# Designing a minibinder against nitroreductase

The surface of nitroreductase covered by this 70-residue minibinder was a patchwork of loops, short stretches of helix and strand, and both polar and hydrophobic side chains. The binder met it mainly with its third helix, flanked by the other two.

Target sequence: MALQGEYAPSTSDWARKQAETIEESGGTTGTSLNGMAVIVLTTVGAKSGKLRKSPLMRVEHDGEYLAVASLGGAPKNPQWYHNVVAHPEVDVRDGEQVGSYTAREISGAERDIWWERAVAAFPNYADYATKTSRVIPLFVLTPNN

Starting binder: SIKALIDFYLNKAIKMAEKIRARYKAGKSGSKLYKKEQKELDEFVDSAIKKGYISPQDAFELFAFIESEQ

Structure prediction before any mutation:
């Protein structure tokens, strides 16, 4: 079942407009940026309890999606990371498809496999791993069916 | 080198985002200066993406970092 609640828009126009364009078009526009496919992750704010929308690059395999908590080697995680840890039930919009998913942080061999998929989609991730001692958290989003 | 340009653009974007985050955490996200700095980061990132030095994912994560509680 899709998440319900008050939407709390980002104070950053660039990311907010990307997610809002996708959502307002019903997933028919805004789903590509510089040749890269974009999905929208909806999370529950860890502190506020309000709905947050985060555009992410699309990394998909067999109906599951990857959320990469990376910031080019920066020392801190993005806000949606904290939201997902606090409330692992999320929505994913992939184009016109919207569904309910459960986030699960992955490790070991499973993490290595998904990391290779992420690097295949966005080669810059290989550089990120060399720039930080922070282990980049990866979450697999599994559909709730 | 292309790698050096990627590093330059990304590091500058991170520094800009850290400054904006400091204002956000100080409760100043409604100020004229905050909005100006946000616009400057938007324009820098948009240009960097068009040039191929910052990926869209980098940009998404920078903006998510600004409002991070941790």
């Amino acid at each position: 079942m899709a998440l319900q609640g008050e939407y709390a828009p980002s104070t950053s126009d660039w990311a907010r407009k990307q997610a809002e364009t996708i959502e307002e078009s019903g997933g028919t526009t805004g789903t590509s940026l510089n040749g890269m496919a974009v999905i929208v992750l909806t999370t529950v704010g860890a502190k506020s309890g309000k709905l947050r929308k985060s555009p992410l690059m699309r990394v998909e395999h067999d109906g599951e999606y990857l959320a990469v908590a990376s910031l080019g080697g920066a020392p801190k995680n993005p806000q949606w990371y904290h939201n997902v840890v606090a409330h692992p039930e999320v929505d994913v919009r992939d184009g016109e498809q919207v569904g309910s998913y459960t986030a699960r942080e992955i490790s070991g061999a499973e993490r290595d496999i998904w990391w290779e998929r992420a690097v295949a989609a966005f080669p810059n991730y290989a550089d990120y791993a060399t720039k930080t001692s922070r282990v980049i958290p990866l979450f697999v989003l599994t559909p709730n069916n | 080198s292309i790698k050096a340009l990627i590093d330059f653009y990304l590091n500058k974007a991170i520094k800009m985002a850290e400054k904006i985050r400091a204002r956000y955490k100080a409760g100043k996200s409604g100020s004229k200066l905050y909005k100006k700095e946000q616009k400057e980061l938007d324009e820098f990132v948009d240009s960097a993406i068009k040039k191929g030095y910052i990926s869209p994912q980098d940009a998404f994560e920078l903006f998510a970092f600004i409002e991070s509680e941790q």

Every structure and every effect on binding described here was predicted by computation, not measured. Each variant was made from, and compared with, the best design so far, called the baseline. Mutations always refer to the binder.

## Gln38Met

Gln38, in helix 2, rested against target Ser12. Methionine was predicted to be deleterious. It only grazed target Thr11, and binder Tyr34 lost its packing against that threonine. This hydroxyl-rich loop probably suits an amide better than a nonpolar side chain.

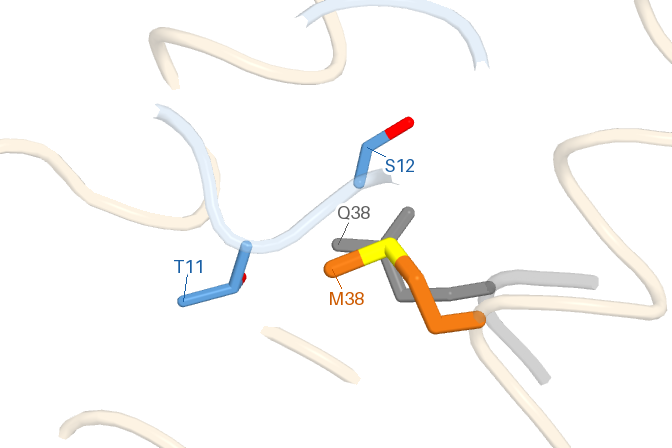
Gln38Met near target Thr11 and Ser12, with the old side chain gray, the new one orange and target residues blue. Throughout, dashed lines are the polar contacts of just the one model drawn; the discussion ignores those that don't recur across predictions.

## Val45Ile and Phe63Leu

Val45 in helix 2 had no steady target contact, while Phe63 in helix 3 lay against target Ser12, Trp14 and Ala15. Predicted affinity increased, and the pair became the baseline.

Ile45 reached target Trp14, Leu63 kept Ser12 and Trp14, and binder Asp42 and Asp46 gained hydrogen bonds to this region. The helices may have fitted more closely around the tryptophan, though neither mutation was tested alone.

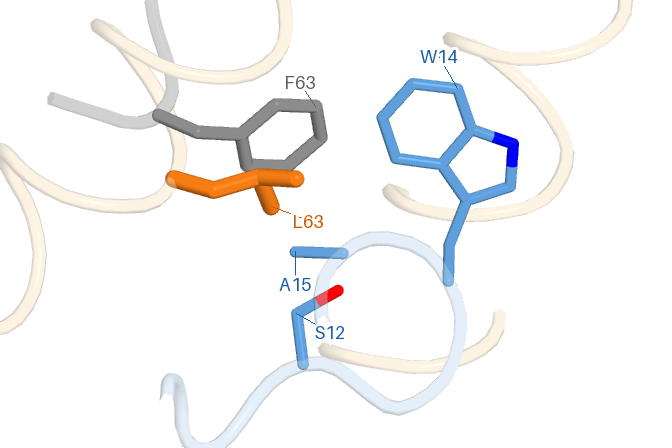
Phe63Leu beside target Ser12, Trp14 and Ala15.

## Leu62Glu and Glu67Leu

In helix 3, Leu62 contacted target Leu71, and Glu67 hydrogen-bonded to target Thr11. The pair was predicted to be severely harmful, and the binder could no longer be placed reliably. A charge beside a leucine and the loss of hydrogen bonds were both plausible causes.

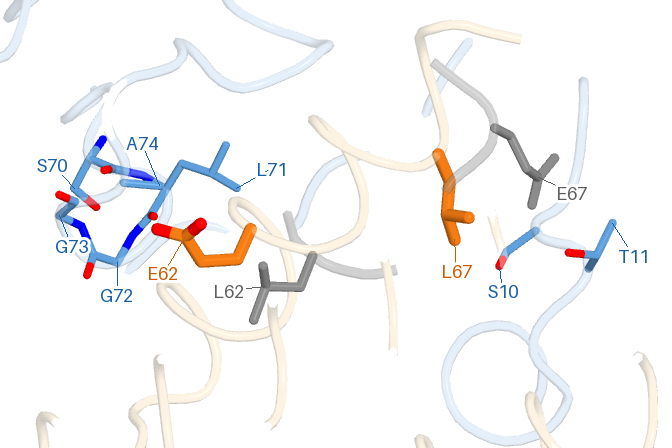
Leu62Glu and Glu67Leu laid onto the earlier pose, near target Ser10, Thr11 and Leu71.

## Gln57Phe and Phe65Trp

Also in helix 3, Gln57 touched target Leu56 and Met57 and hydrogen-bonded to Tyr125 and the backbone of Met57 and Val68. Phe65 only brushed target Lys76. The modelled interface improved, and both mutations were kept.

Phe57 nestled among target Met36, Val38, Leu56 and Met57, while Trp65 covered Leu71 and Lys76. Binder Glu18 also gained a salt bridge to Lys76. The added hydrophobic burial probably outweighed the lost hydrogen bonds, but the credit belongs to the pair.

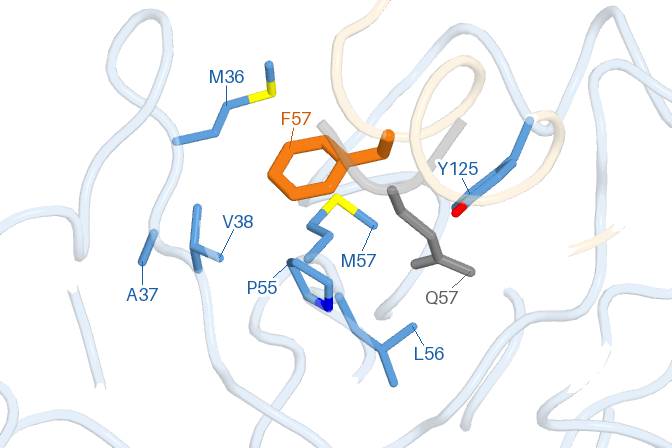
Gln57Phe among target Met36, Val38, Leu56 and Met57.

## Asp42Gly and Leu62Ala

Asp42 in helix 2 hydrogen-bonded to target Ser12 and the backbone of Asp13 and Trp14; Leu62 still met target Leu71. Predicted affinity decreased sharply. Gly42 hardly reached Trp14, nor Ala62 Leu71. Trimming both side chains removed polar and hydrophobic contacts at once, and glycine may also have loosened the helix.

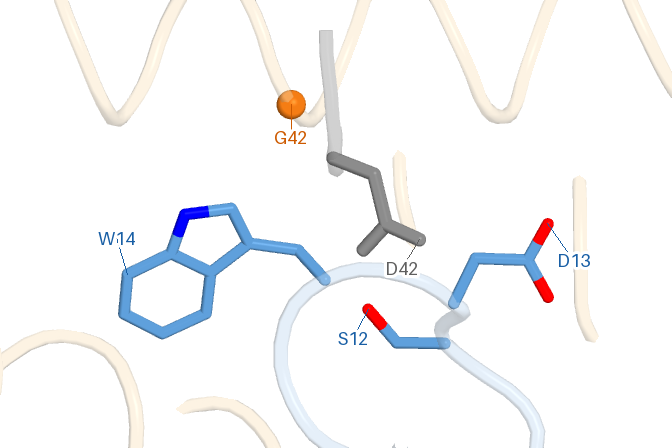
Asp42Gly beside target Ser12, Asp13 and Trp14.

## Leu62Tyr and Glu67Tyr

Leu62 adjoined target Leu71, while Glu67 now hydrogen-bonded to target Ser10 and Thr11 and formed a salt bridge with Arg52. Two tyrosines were predicted to be strongly deleterious, leaving no trustworthy model of the complex. Either ring may have been too bulky, and tyrosine could not supply the glutamate's charge.

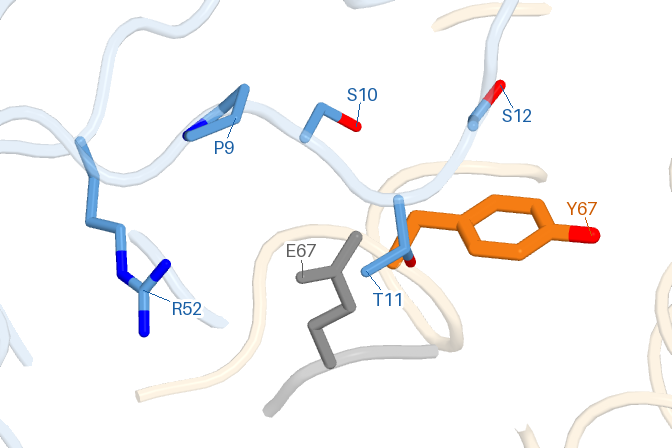
Glu67Tyr near target Ser10, Thr11 and Arg52.

## Ala64Gly

Ala64 in helix 3 sat against target Pro78 and shared a backbone hydrogen bond with Gln79. Removing its methyl group was predicted to be beneficial, so Gly64 entered the baseline.

Glycine made only faint contact with target Gln79, but binder Leu10 gained contact with target Gly72, and binder Glu69 hydrogen-bonded to the backbone of target Ala46. Although glycine usually destabilizes helices, here it may have let the binder settle more comfortably.

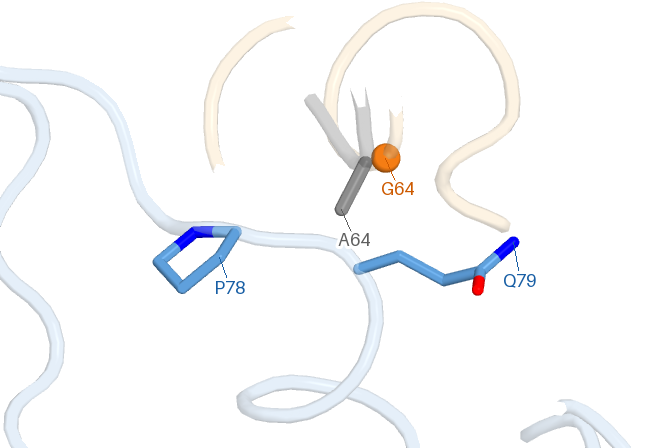
Ala64Gly next to target Pro78 and Gln79.

## Lys3His and Asp46Thr

Lys3 in helix 1 formed a salt bridge with target Asp127, and Asp46 in helix 2 touched target Trp14. The pair was predicted to be neutral and was not kept. His3 scarcely met Asp127, while Thr46 preserved the tryptophan contact. The peripheral salt bridge apparently contributed little.

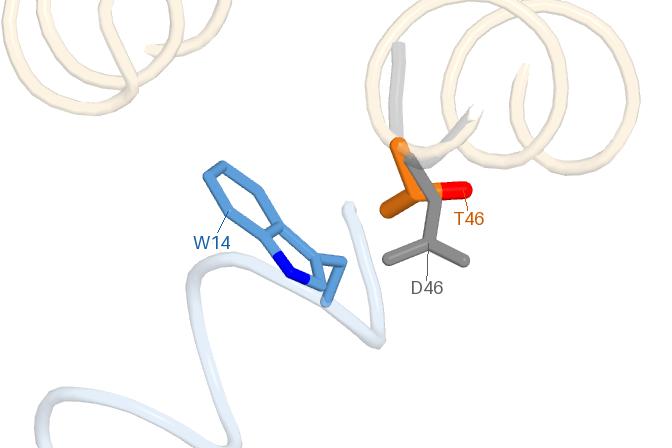
Asp46Thr beside target Trp14.

## Glu18Val and Gln38Met

Glu18 in helix 1 paired with target Lys76, and Gln38 lay along target Thr11 and Ser12. The modelled interface deteriorated. Val18 lost the salt bridge, Met38 retained only Ser12, and binder Tyr34 let go of target Thr11. Since Gln38Met had been unfavorable alone, the cost of Glu18Val remained uncertain.

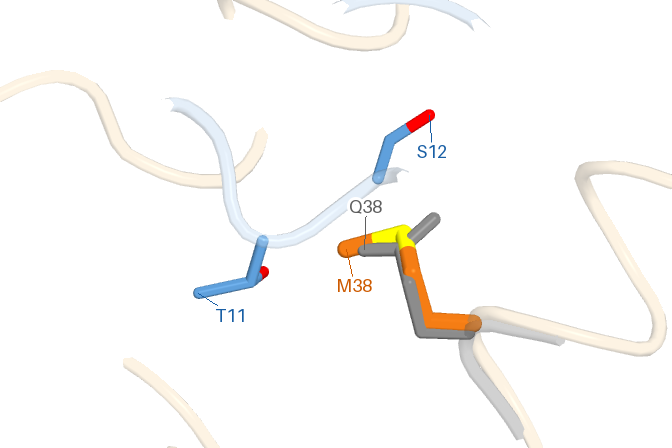
Gln38Met alongside target Thr11 and Ser12.

## Asp7Tyr and Leu63Ile

Asp7 in helix 1 formed a salt bridge with target Lys131, and Leu63 contacted target Ser12, Trp14 and Ala15. Predicted affinity hardly changed, and the baseline stood.

Ile63 kept the same partners. Tyr7 spread over target Asp127, Tyr128 and Lys131, hydrogen-bonding to Asp127, but binder Glu18 lost target Lys76. Gains and losses may have cancelled.

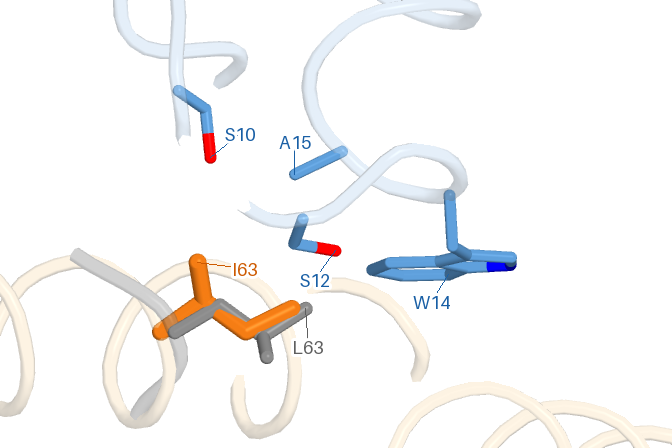
Leu63Ile beside target Ser12, Trp14 and Ala15.

## Glu61Leu and Gly64Ala

Glu61 in helix 3 hydrogen-bonded to the backbone of target Ser70 and Leu71 and touched Leu71 and Pro78; Gly64 skimmed target Gln79. The pair was predicted to be very harmful, with no dependable binding orientation.

An earlier baseline had accommodated Ala64 in an otherwise identical sequence, which points to Leu61. Leucine probably left target backbone groups without a hydrogen-bonding partner.

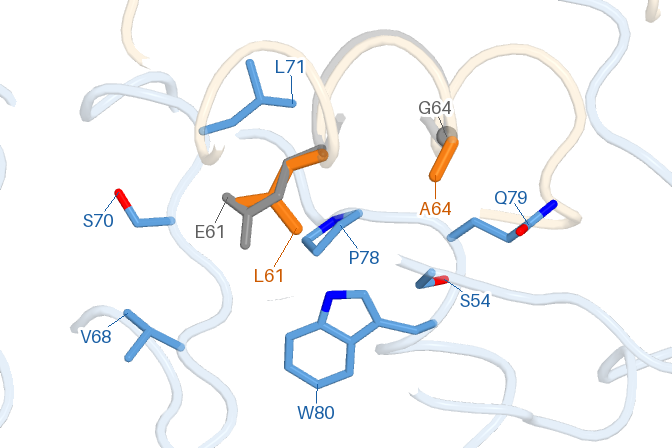
Glu61Leu and Gly64Ala laid onto the earlier pose, near target Ser70, Leu71, Pro78 and Gln79.

## Asp58Val and Glu61Arg

Asp58 in helix 3 hydrogen-bonded to target Tyr128 and the Gly72 backbone, while Glu61 held the backbone of target Ser70 and Leu71. Predicted affinity decreased.

Val58 made only nonpolar contacts, with target Leu71 and Tyr128. Arg61 lay against target Ala69 and Ser70 and hydrogen-bonded to Tyr125. Both positions gave up their backbone bonds, and either loss could explain the decline.

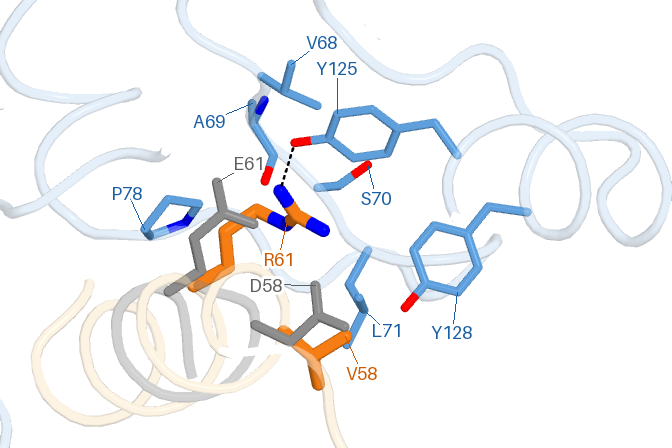
Asp58Val and Glu61Arg near target Ser70, Leu71, Tyr125 and Tyr128.

## Lys3His and Glu67Gln

Lys3 paired with target Asp127, and Glu67 engaged target Ser10, Thr11, Arg52 and Gln79. These mutations were predicted to be harmless but brought no gain.

Both salt bridges disappeared, yet Gln67 stayed against Ser10 and Thr11 and kept hydrogen bonds to the Thr11 backbone and Gln79. Shape and polarity seemed to matter more than charge at position 67.

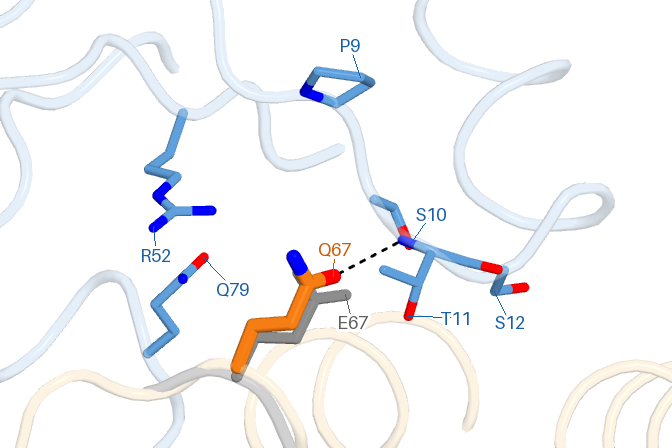
Glu67Gln near target Ser10, Thr11, Arg52 and Gln79.

## Asp42Tyr

Asp42 was hydrogen-bonded along the target stretch from Ser12 to Trp14. With tyrosine, the modelled interface deteriorated markedly. The ring touched Trp14 but made none of those bonds. Together with the glycine variant, this suggested that the site needs a compact hydrogen-bond acceptor, a role that aspartate often fills at the start of a helix.

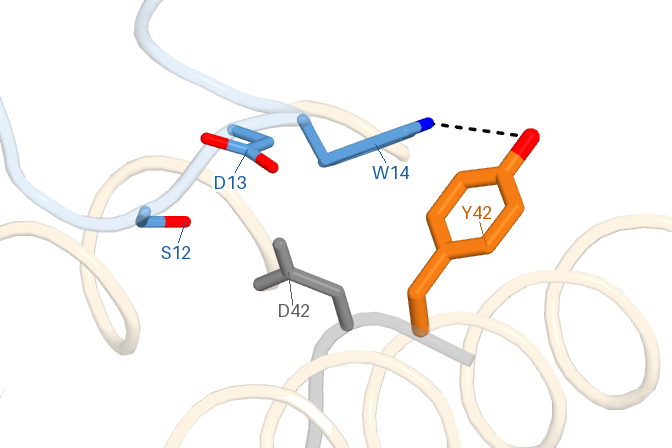
Asp42Tyr against target Ser12, Asp13 and Trp14.

## Glu61Gln and Gln70Asn

Glu61 bonded to the backbone of target Ser70 and Leu71, and the binder's terminal Gln70 hydrogen-bonded to target His82. The predicted effect was neutral, so the baseline remained.

Gln61 still touched target Leu71 and Pro78 and found new hydrogen bonds, to Trp80 and the Val68 backbone. Asn70 touched His82 without bonding. A polar side chain of glutamate's size evidently could suffice at position 61.

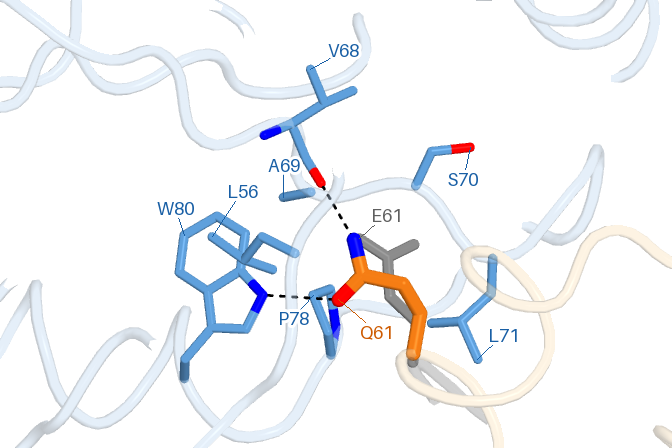
Glu61Gln among target Val68, Leu71, Pro78 and Trp80.

## Glu61Ile and Gln70Phe

The same polar residues, Glu61 at target Ser70 and Leu71 and Gln70 at target His82, were replaced by hydrophobic ones. Predicted affinity fell steeply, and no credible placement of the binder emerged. The parallel with Leu61 implicated isoleucine's inability to hydrogen-bond, although Phe70 may have contributed.

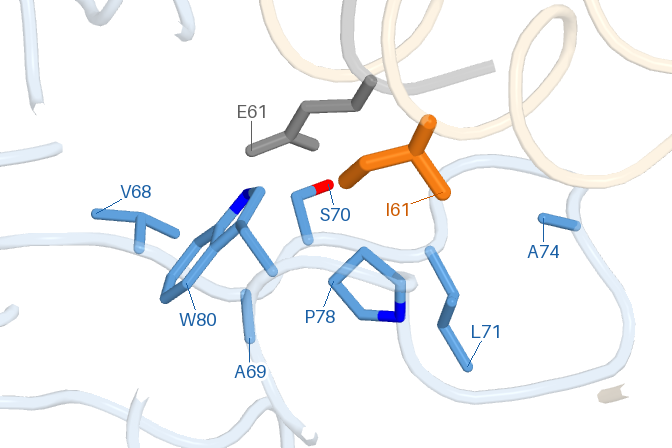
Glu61Ile laid near target Ser70, Leu71, Pro78 and Trp80.

## Phe60Val

Phe60 in helix 3 occupied a pocket lined by target Trp14, Ala15, Gln18, Leu33 and Pro55. Valine was predicted to be highly deleterious. It reached only Trp14 and Pro55, and binder Tyr34 and Gln38 lost target Thr11. The smaller side chain probably left the pocket underfilled.

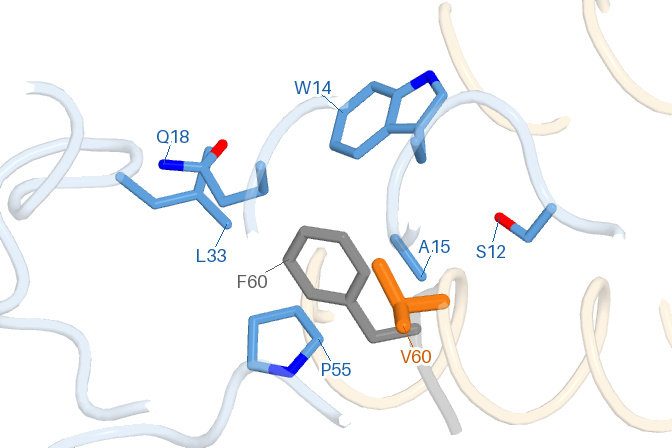
Phe60Val among target Trp14, Ala15, Gln18, Leu33 and Pro55.

## Phe57Met and Phe60Trp

Phe57 lay on target Met36, Val38, Leu56 and Met57, next to Phe60 in its pocket beside target Trp14. The combination was predicted to be harmful.

Binder Met57 lost target Val38 and Leu56 and gained Phe122, while Trp60 extended to Met36, Val38 and Leu56. The larger ring may have crowded its neighbor, but the contacts alone did not explain the decline.

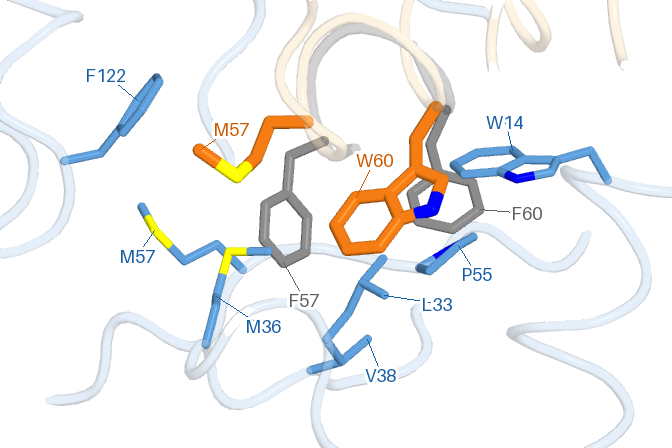
Phe57Met and Phe60Trp near target Trp14, Met36, Val38 and Phe122.

## Gly30Lys

Gly30, in a binder loop, had no steady contact with the target. Lysine was predicted to be neutral and was not adopted. It too stayed clear of the target, presumably facing solvent.

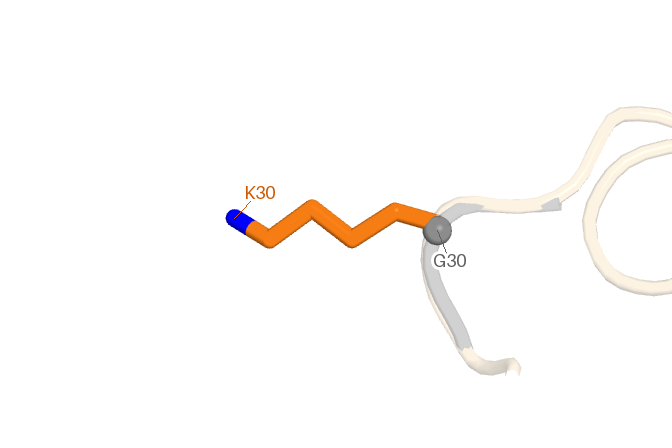
Gly30Lys, with no target residue close enough to be drawn.

## The final design

The best design was the baseline established by Ala64Gly, which also carried Val45Ile, Phe63Leu, Gln57Phe and Phe65Trp. Its predicted affinity was far greater than that of the starting binder, and its interface was modelled with confidence.

Final binder: SIKALIDFYLNKAIKMAEKIRARYKAGKSGSKLYKKEQKELDEFIDSAIKKGYISPFDAFELLGWIESEQ

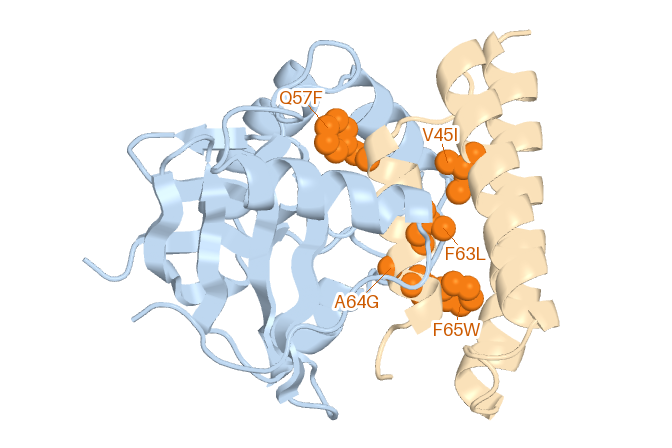
The final complex, with the target pale blue, the binder pale orange and side chains that differ from the start as orange spheres.

## What this target wants from a binder

The predictions favored a hydrophobic center on helix 3, with Phe60 filling the pocket beside target Trp14. Phe57 on the patch around target Val38 and Trp65 over target Leu71 and Lys76 were favored as a pair, as were Ile45 and Leu63 around target Trp14. Isoleucine also served at 63, and glycine was preferred to alanine at 64.

Around this center, they favored well-fitted polar groups: aspartate at 42, glutamine at 38, and glutamate or glutamine at 61 and 67. Leu62 and Asp58 appeared worth retaining, though they were only ever changed alongside other residues. Binder positions 3, 7, 30 and 46 tolerated the substitutions tried.

The predictions argued against shrinking Phe60, replacing Asp42 with a bulky ring, or putting nonpolar side chains at 38 and 61. Hydrophobic bulk seemed to help where the target offered a matching surface, and to hurt where it displaced hydrogen bonds without finding one.